# Designing a nanobody against a DUF3077 domain-containing protein

Target, a DUF3077 domain-containing protein from Rhodanobacteraceae: MSVSKEHQTEGTLCYHADPEATAHALLNEATEWLQFARGLTGLLADLIHEADSVDCRRMALGLEAIGALTNMGVQCAAQAHVRMCWEQASAGGALADGS

Starting nanobody, numbered sequentially along the chain: EVQLVESGGGVVQPGGSLRLSCVASRIDFSSNVMAWYRQTPGNQRDWLATILPQGFTFYADSVKGRFTVSRDNAKNTVYLQMNSLRPEDTALYYCRDFNHNYWGQGTLVTVSS

Predicted complex (target, then binder):
């Protein structure tokens, strides 16, 4: 169970969600990250089908990159979810404060 | 803080070729996902090509086989080689640092007879 646990969160910039970004904008960004991961998956499959032998080092780099790309998509989707929850909590909190 | 500067645009006849450059300053982009987009007036930016830090590249169907993205990490530069250009390739071309979500100012490509 050798987790690549913290590789994205520790060394990767989970660069920024714009603190002003809407949940919709964050989901669009998540889609782009996942589309890149899908594109790389297809590229690796093509390399395997076309080659008489597989370059294991290059394949490992590709698989690691797919992991990183999917993690960025997951982080963006999670941030979109937080933004939606914050929006609901802010509305409820304002009402609860009797404003 | 980060500047991405595209260059190499110009006017070219159908069937011609151009090579665009995108130079990044104030960051080492060797670990970044870099991409090219284009935009025509009144439309959203269209994704064209992506290059990963590991050197993998992939393309939108509309440009696959005609465009090639590459990078030179020593020069902090990403290139887009555009071959077999068509009038519908006329657009403002943008470079994007996907890790930081920075965009350049764009370089204009015009394909006309």
């Amino acid at each position: 169970m050798s987790v690549s646990k913290e590789h994205q969160t520790e060394g990767t910039l989970c660069y920024h969600a714009d603190p002003e970004a809407t949940a919709h904008a964050l989901l669009n960004e998540a889609t782009e990250w996942l589309q890149f991961a899908r594109g790389l998956t297809g590229l690796l499959a093509d390399l395997i089908h076309e080659a008489d032998s597989v370059d294991c080092r290059r394949m490992a780099l590709g698989l690691e990159a797919i992991g990183a790309l999917t993690n960025m998509g997951v982080q963006c989707a999670a941030q979109a979810h937080v933004r939606m929850c914050w929006e609901q909590a802010s509305a409820g909190g304002a009402l609860a404060d009797g404003s | 803080e980060v500047q991405l500067v595209e260059s190499g645009g110009g006017v070219v006849q159908p069937g011609g070729s151009l090579r665009l450059s995108c130079v990044a300053s104030r960051i080492d982009f060797s670990s970044n996902v870099m991409a090219w987009y284009r935009q025509t007036p009144g439309n959203q930016r269209d994704w064209l090509a992506t290059i990963l830090p590991q050197g993998f590249t992939f393309y939108a169907d509309s440009v696959k086989g005609r465009f090639t993205v590459s990078r030179d990490n020593a020069k902090n530069t990403v290139y887009l080689q555009m071959n077999s250009l068509r009038p519908e390739d006329t657009a403002l071309y943008y470079c994007r640092d996907f890790n930081h979500n920075y965009w350049g100012q764009g370089t204009l490509v015009t394909v006309s007879s």

Every structure and effect on binding here is a computed estimate, and nothing was measured.

## 1. R96->F

We began with R96->F in the nanobody's CDR3, and predicted affinity decreased sharply. The arginine had formed a salt bridge with target E32, and the mutant could not be placed reliably. A phenyl ring cannot pair with a carboxylate, which may explain the loss. We kept the starting design.

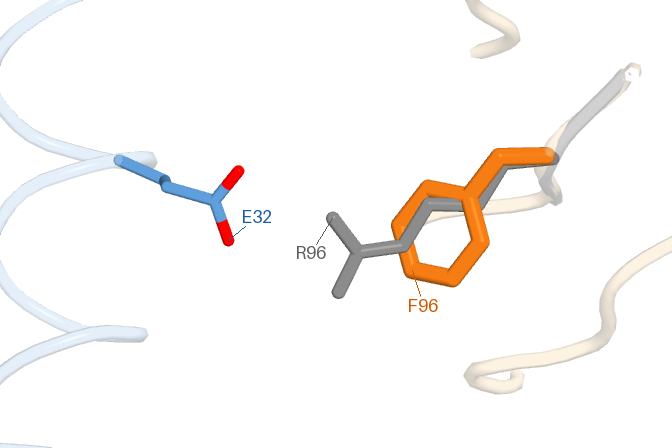
R96->F laid onto the earlier pose near target E32, with the old side chain gray, the new one orange and target residues blue. Only one of the repeated predictions is pictured each time, with dashes for its possible hydrogen bonds; the text counts only contacts that most of the models share.

## 2. T50->M

With T50->M in CDR2, the modelled interaction became much weaker. The threonine had rested against target F36, whereas the mutant had no dependable binding position. Perhaps the longer methionine lacked room beside that ring. Threonine stayed.

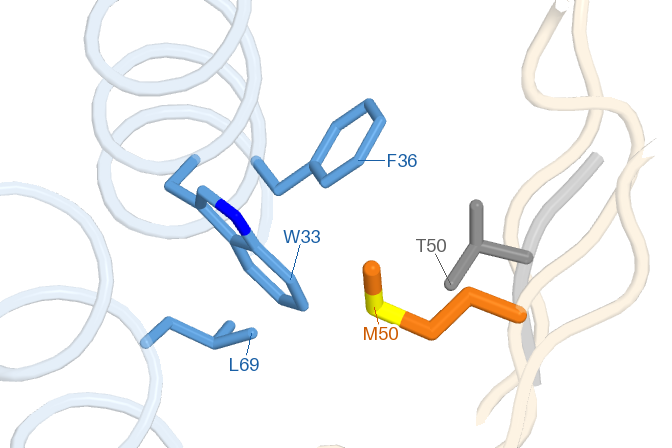
T50->M beside target W33, F36 and L69.

## 3. F98->K

Predicted affinity increased with F98->K in CDR3. The phenylalanine had lain against target E32, W33 and F36. Lysine still touched both aromatic rings and added salt bridges to target E29 and E32.

Its shape probably suited this mixed surface, with a hydrocarbon stem for the rings and a positive tip for the acids. Binder R96 and Y37 lost their bonds to target E32, and binder V33 lost touch with target F36, yet this mutant became the best design so far.

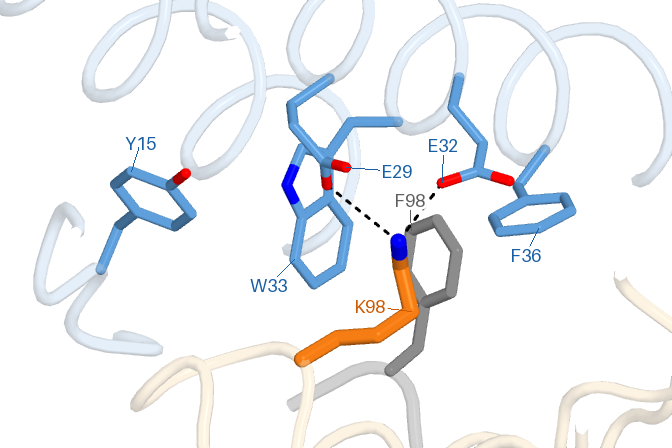
F98->K among target Y15, E29, E32, W33 and F36.

## 4. F56->I

Next came F56->I in CDR2, which reduced predicted binding. The ring had reached target L40, L43 and G62, while isoleucine reached only L40. Binder Y37 regained its hydrogen bond to target E32, but the smaller side chain apparently covered too little of the hydrophobic patch. We retained F56.

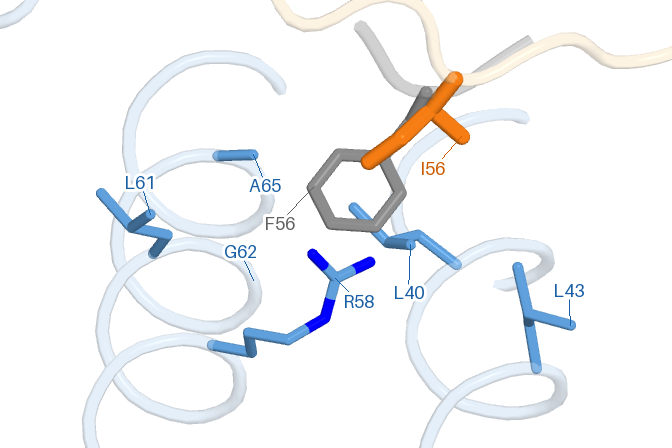
F56->I near target L40, L43, L61 and G62.

## 5. F56->K

At the same position, F56->K made the modelled interaction far weaker. The ring's contacts with target L40, L43 and G62 gave way to an uncertain arrangement of the two proteins. A charge among leucines, close to target R58, was probably unfavorable, on top of losing the ring. Phenylalanine stayed again.

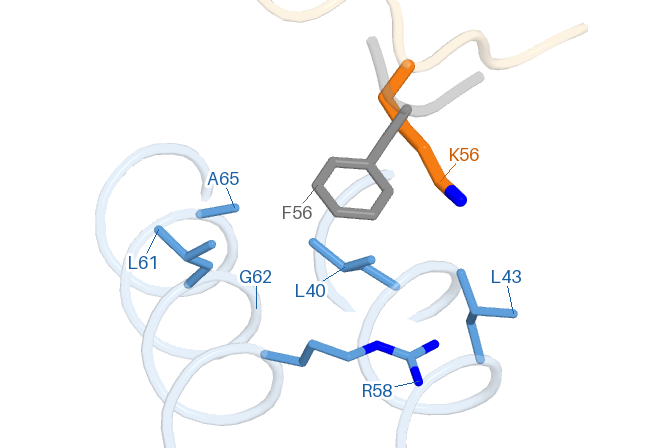
F56->K near target L40, L43, R58 and G62.

## 6. L52->F

The CDR2 change L52->F brought a large decrease in predicted affinity. Leucine had nestled against target L69, but the mutant yielded no trustworthy complex. Since both side chains are hydrophobic, the bulk and rigidity of the ring were the likelier problem. We kept leucine.

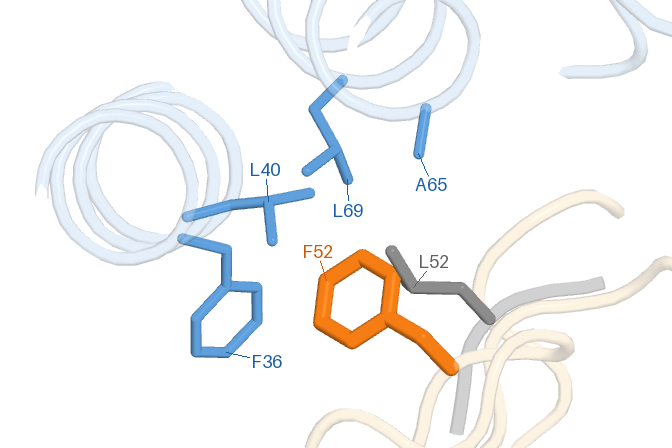
L52->F beside target F36, L40, A65 and L69.

## 7. H100->Q

Predicted binding was essentially unchanged by H100->Q in CDR3. Glutamine leaned on target H16 just as histidine had, suggesting that this loop contact did not require a ring. The change was not carried forward.

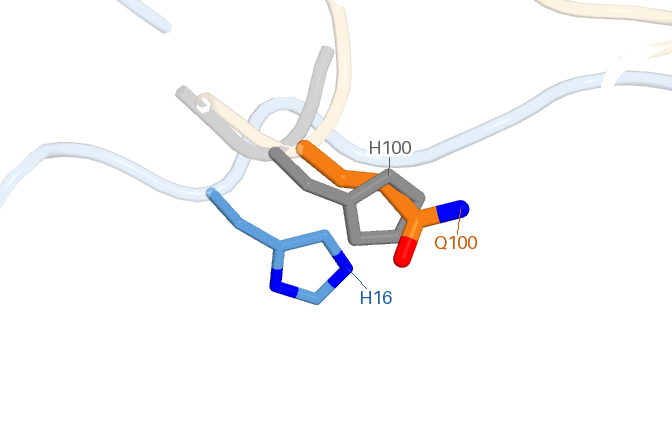
H100->Q next to target H16.

## 8. K98->L

Back at position 98, K98->L greatly reduced predicted binding. Leucine preserved the contacts with target W33 and F36 but gave up the salt bridges to E29 and E32. Binder R96 paired with target E32 again, without rescuing the mutant. This pointed to lysine's charge as an important contribution, and K98 remained.

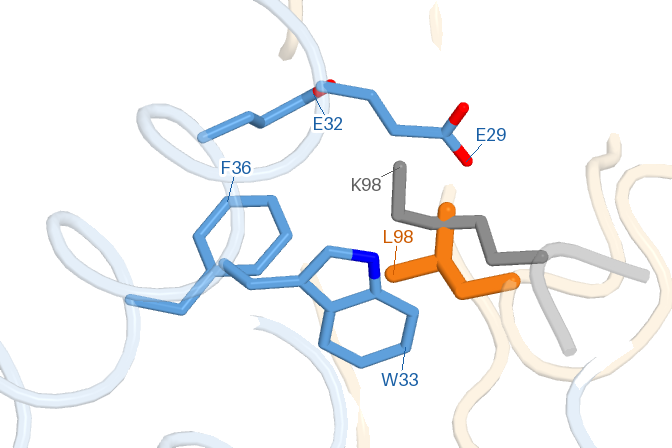
K98->L among target E29, E32, W33 and F36.

## 9. S31->Y

In CDR1, S31->Y left predicted affinity about where it was. Serine had only grazed target L13, and tyrosine only grazed target T12. The larger side chain evidently found little to hold at this edge, so serine stayed.

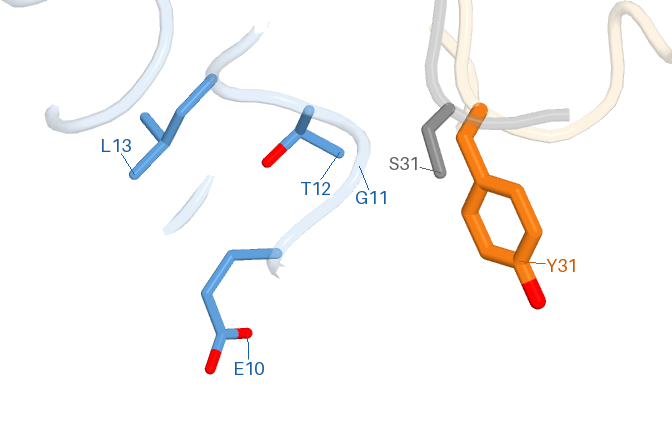
S31->Y near the target loop from E10 to L13.

## 10. L52->M

The modelled interaction held steady with L52->M. Methionine maintained leucine's contact with target L69 and also reached target A65. Its flexible chain could presumably fit where phenylalanine could not, but the extra contact brought no clear benefit. We stayed with L52.

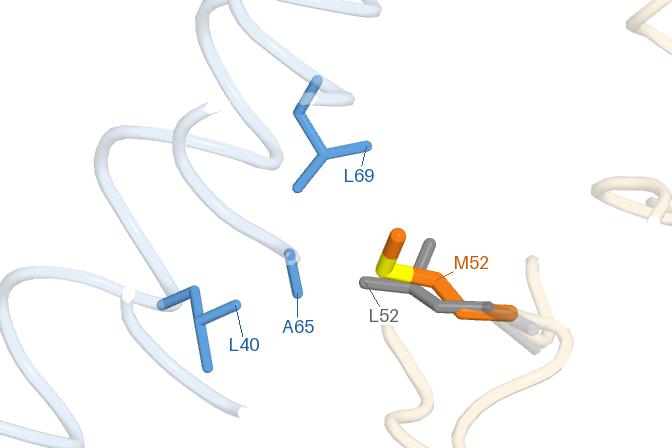
L52->M beside target L40, A65 and L69.

## 11. D28->T

D28->T in CDR1 made no appreciable difference to predicted binding. Neither side chain touched the target consistently, so removing the negative charge probably had little to act on. The best design so far kept D28.

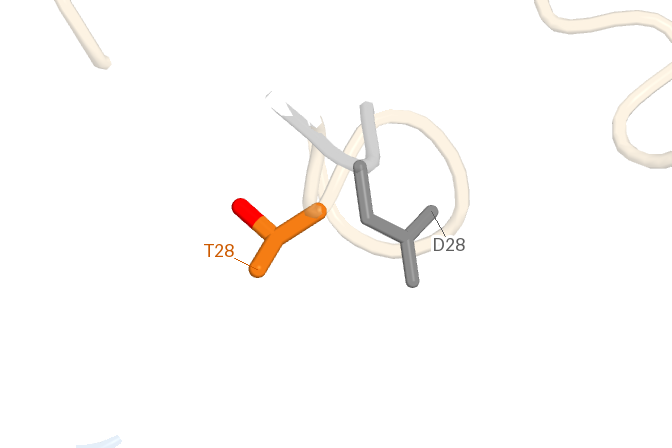
D28->T, with no target residue close enough to draw.

## 12. N101->F

With N101->F in CDR3, the modelled interaction got stronger. Asparagine had merely brushed target Y15, H16 and D18. Phenylalanine settled against Y15, D18, A21 and E29, so its broad face probably filled space between the target's loop and helix.

Elsewhere, binder V33 recovered its contact with target F36, and binder Y37 both touched and hydrogen-bonded to target E32. A backbone hydrogen bond between binder N99 and target H16 was lost. The best design so far now carried K98 and F101.

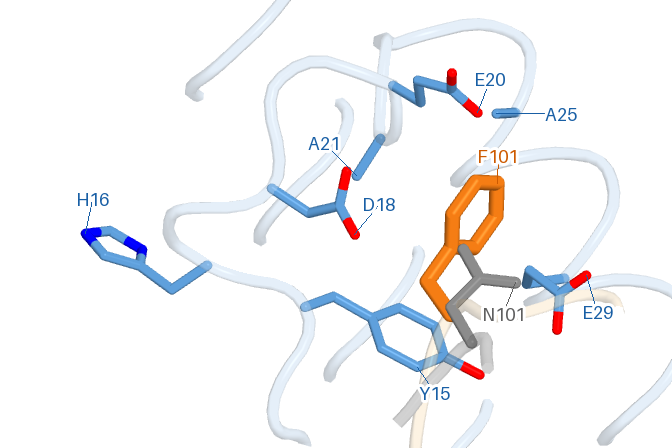
N101->F among target Y15, D18, A21 and E29.

## 13. F58->W

Predicted binding improved with F58->W in CDR2. Phenylalanine had covered target F36 and G39, and tryptophan extended that coverage to L40. Binder A35 also came into contact with target F36. Glycine leaves an open spot on a helix, which plausibly gave the wider ring room to lie flat. W58 joined the best design so far.

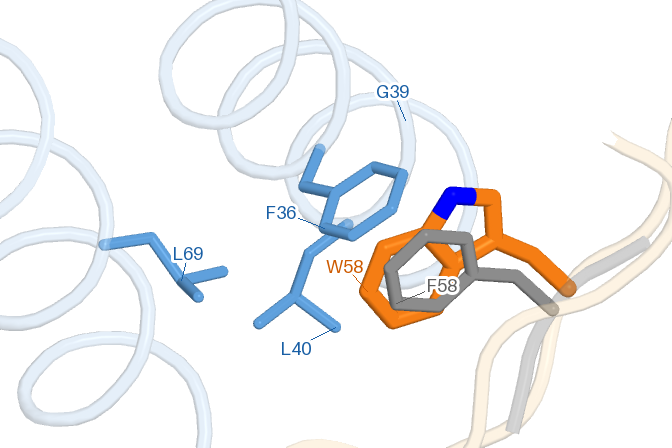
F58->W beside target F36, G39, L40 and L69.

## 14. T57->E

Next door, T57->E left the modelled interaction about as strong as before. Both side chains only skimmed target L43. Binder K98, N99 and H100 lost contacts with target C14 and Y15, a distant effect that the local contacts did not explain. We kept T57.

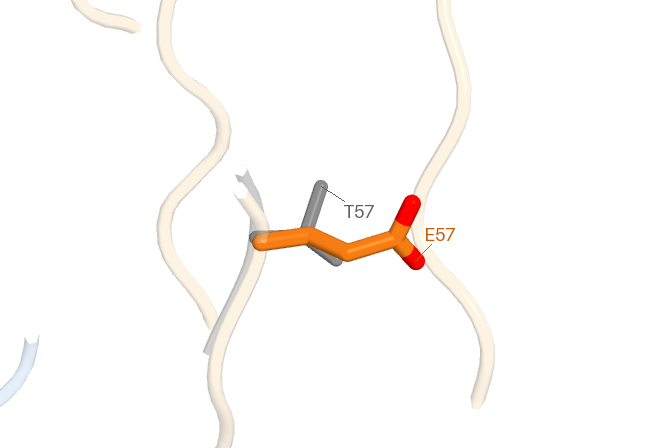
T57->E, with no target residue near enough to be shown.

## 15. W58->N

Predicted affinity fell steeply with W58->N. Tryptophan had spanned target F36, G39 and L40, whereas asparagine touched only F36, and the nanobody shifted on the target. Binder V33 and A35 left target F36, and binder Y37 lost its hydrogen bond to target E32.

New contacts, including binder V33 with target M72, did not compensate. A small polar side chain seemed unable to anchor this region as an aromatic ring had, so W58 stayed.

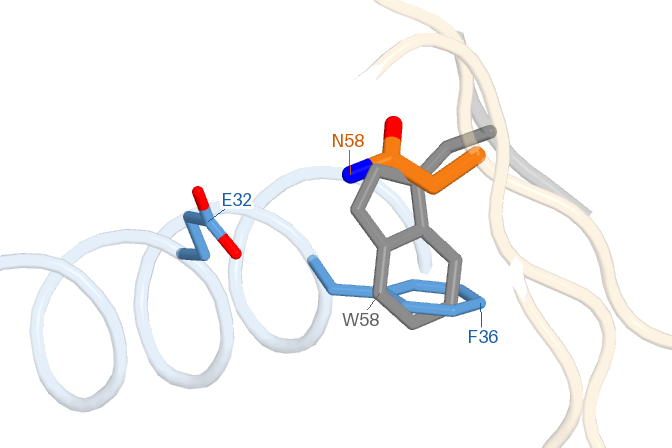
W58->N near target E32 and F36, with the old binder laid onto the new pose.

## 16. K98->A

K98->A weakened the modelled interaction severely. Lysine had bridged to target E29 and E32, lain against W33 and F36, and hydrogen-bonded to Y15 through a backbone contact. With alanine, no convincing complex emerged, presumably because both charge and reach were gone. We retained lysine.

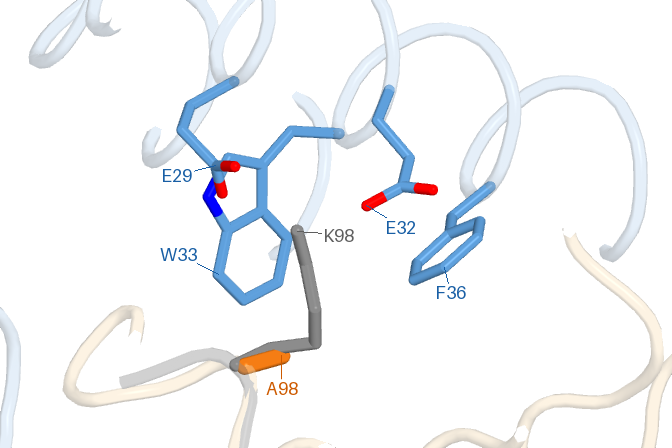
K98->A laid onto the earlier pose, near target E29, E32, W33 and F36.

## 17. V33->I

For V33->I in CDR1, predicted binding was about the same. Valine had touched target W33 and F36, and isoleucine touched only W33. Meanwhile, CDR3 traded contacts with target C14 and Y15 for others with H16 and A17, suggesting that it could meet this loop in more than one way. Valine stayed.

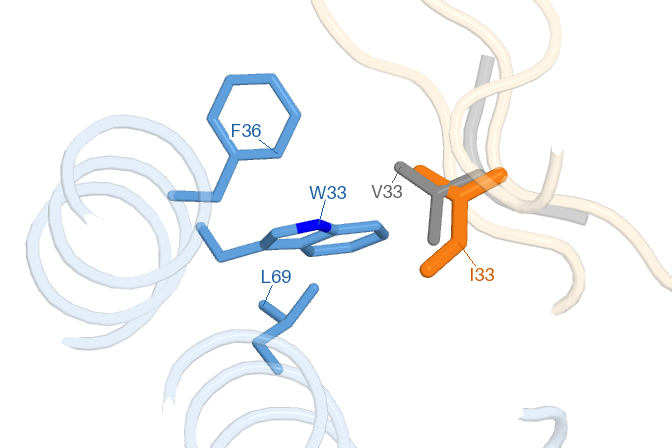
V33->I beside target W33, F36 and L69.

## The resulting design

The best design overall carried F58->W/F98->K/N101->F. Its predicted binding was greatly improved over the start, and its interface was modelled with confidence.

Final sequence: EVQLVESGGGVVQPGGSLRLSCVASRIDFSSNVMAWYRQTPGNQRDWLATILPQGFTWYADSVKGRFTVSRDNAKNTVYLQMNSLRPEDTALYYCRDKNHFYWGQGTLVTVSS

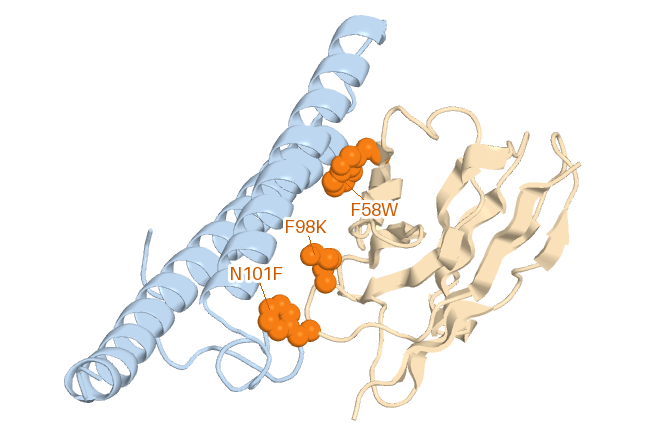
The final complex, with the target pale blue, the binder pale orange and the changed side chains as orange spheres.

## What this target wants from a binder

The predictions favor aromatic side chains on the target's hydrophobic helical face. Binder F56 covers target L40, L43, L44, L61 and G62, and binder W58 covers target F36, G39 and L40. Target F36 is also surrounded by binder V33, A35, W47 and T50. Leucine or methionine suits binder position 52, opposite target L69.

At target E29 and E32, they favor positive charge. Binder K98 pairs with both while resting against target W33 and F36, with support from binder R96 at E29 and binder Y37 at E32. A ring at binder position 101 extends the interface to target Y15, D18, A21 and A25.

They argue against removing the charge at binder positions 96 or 98, replacing the rings at 56 or 58 with aliphatic or polar side chains, and crowding the interface with methionine at 50 or phenylalanine at 52. The changes tried at 28, 31, 33, 57 and 100 made little predicted difference.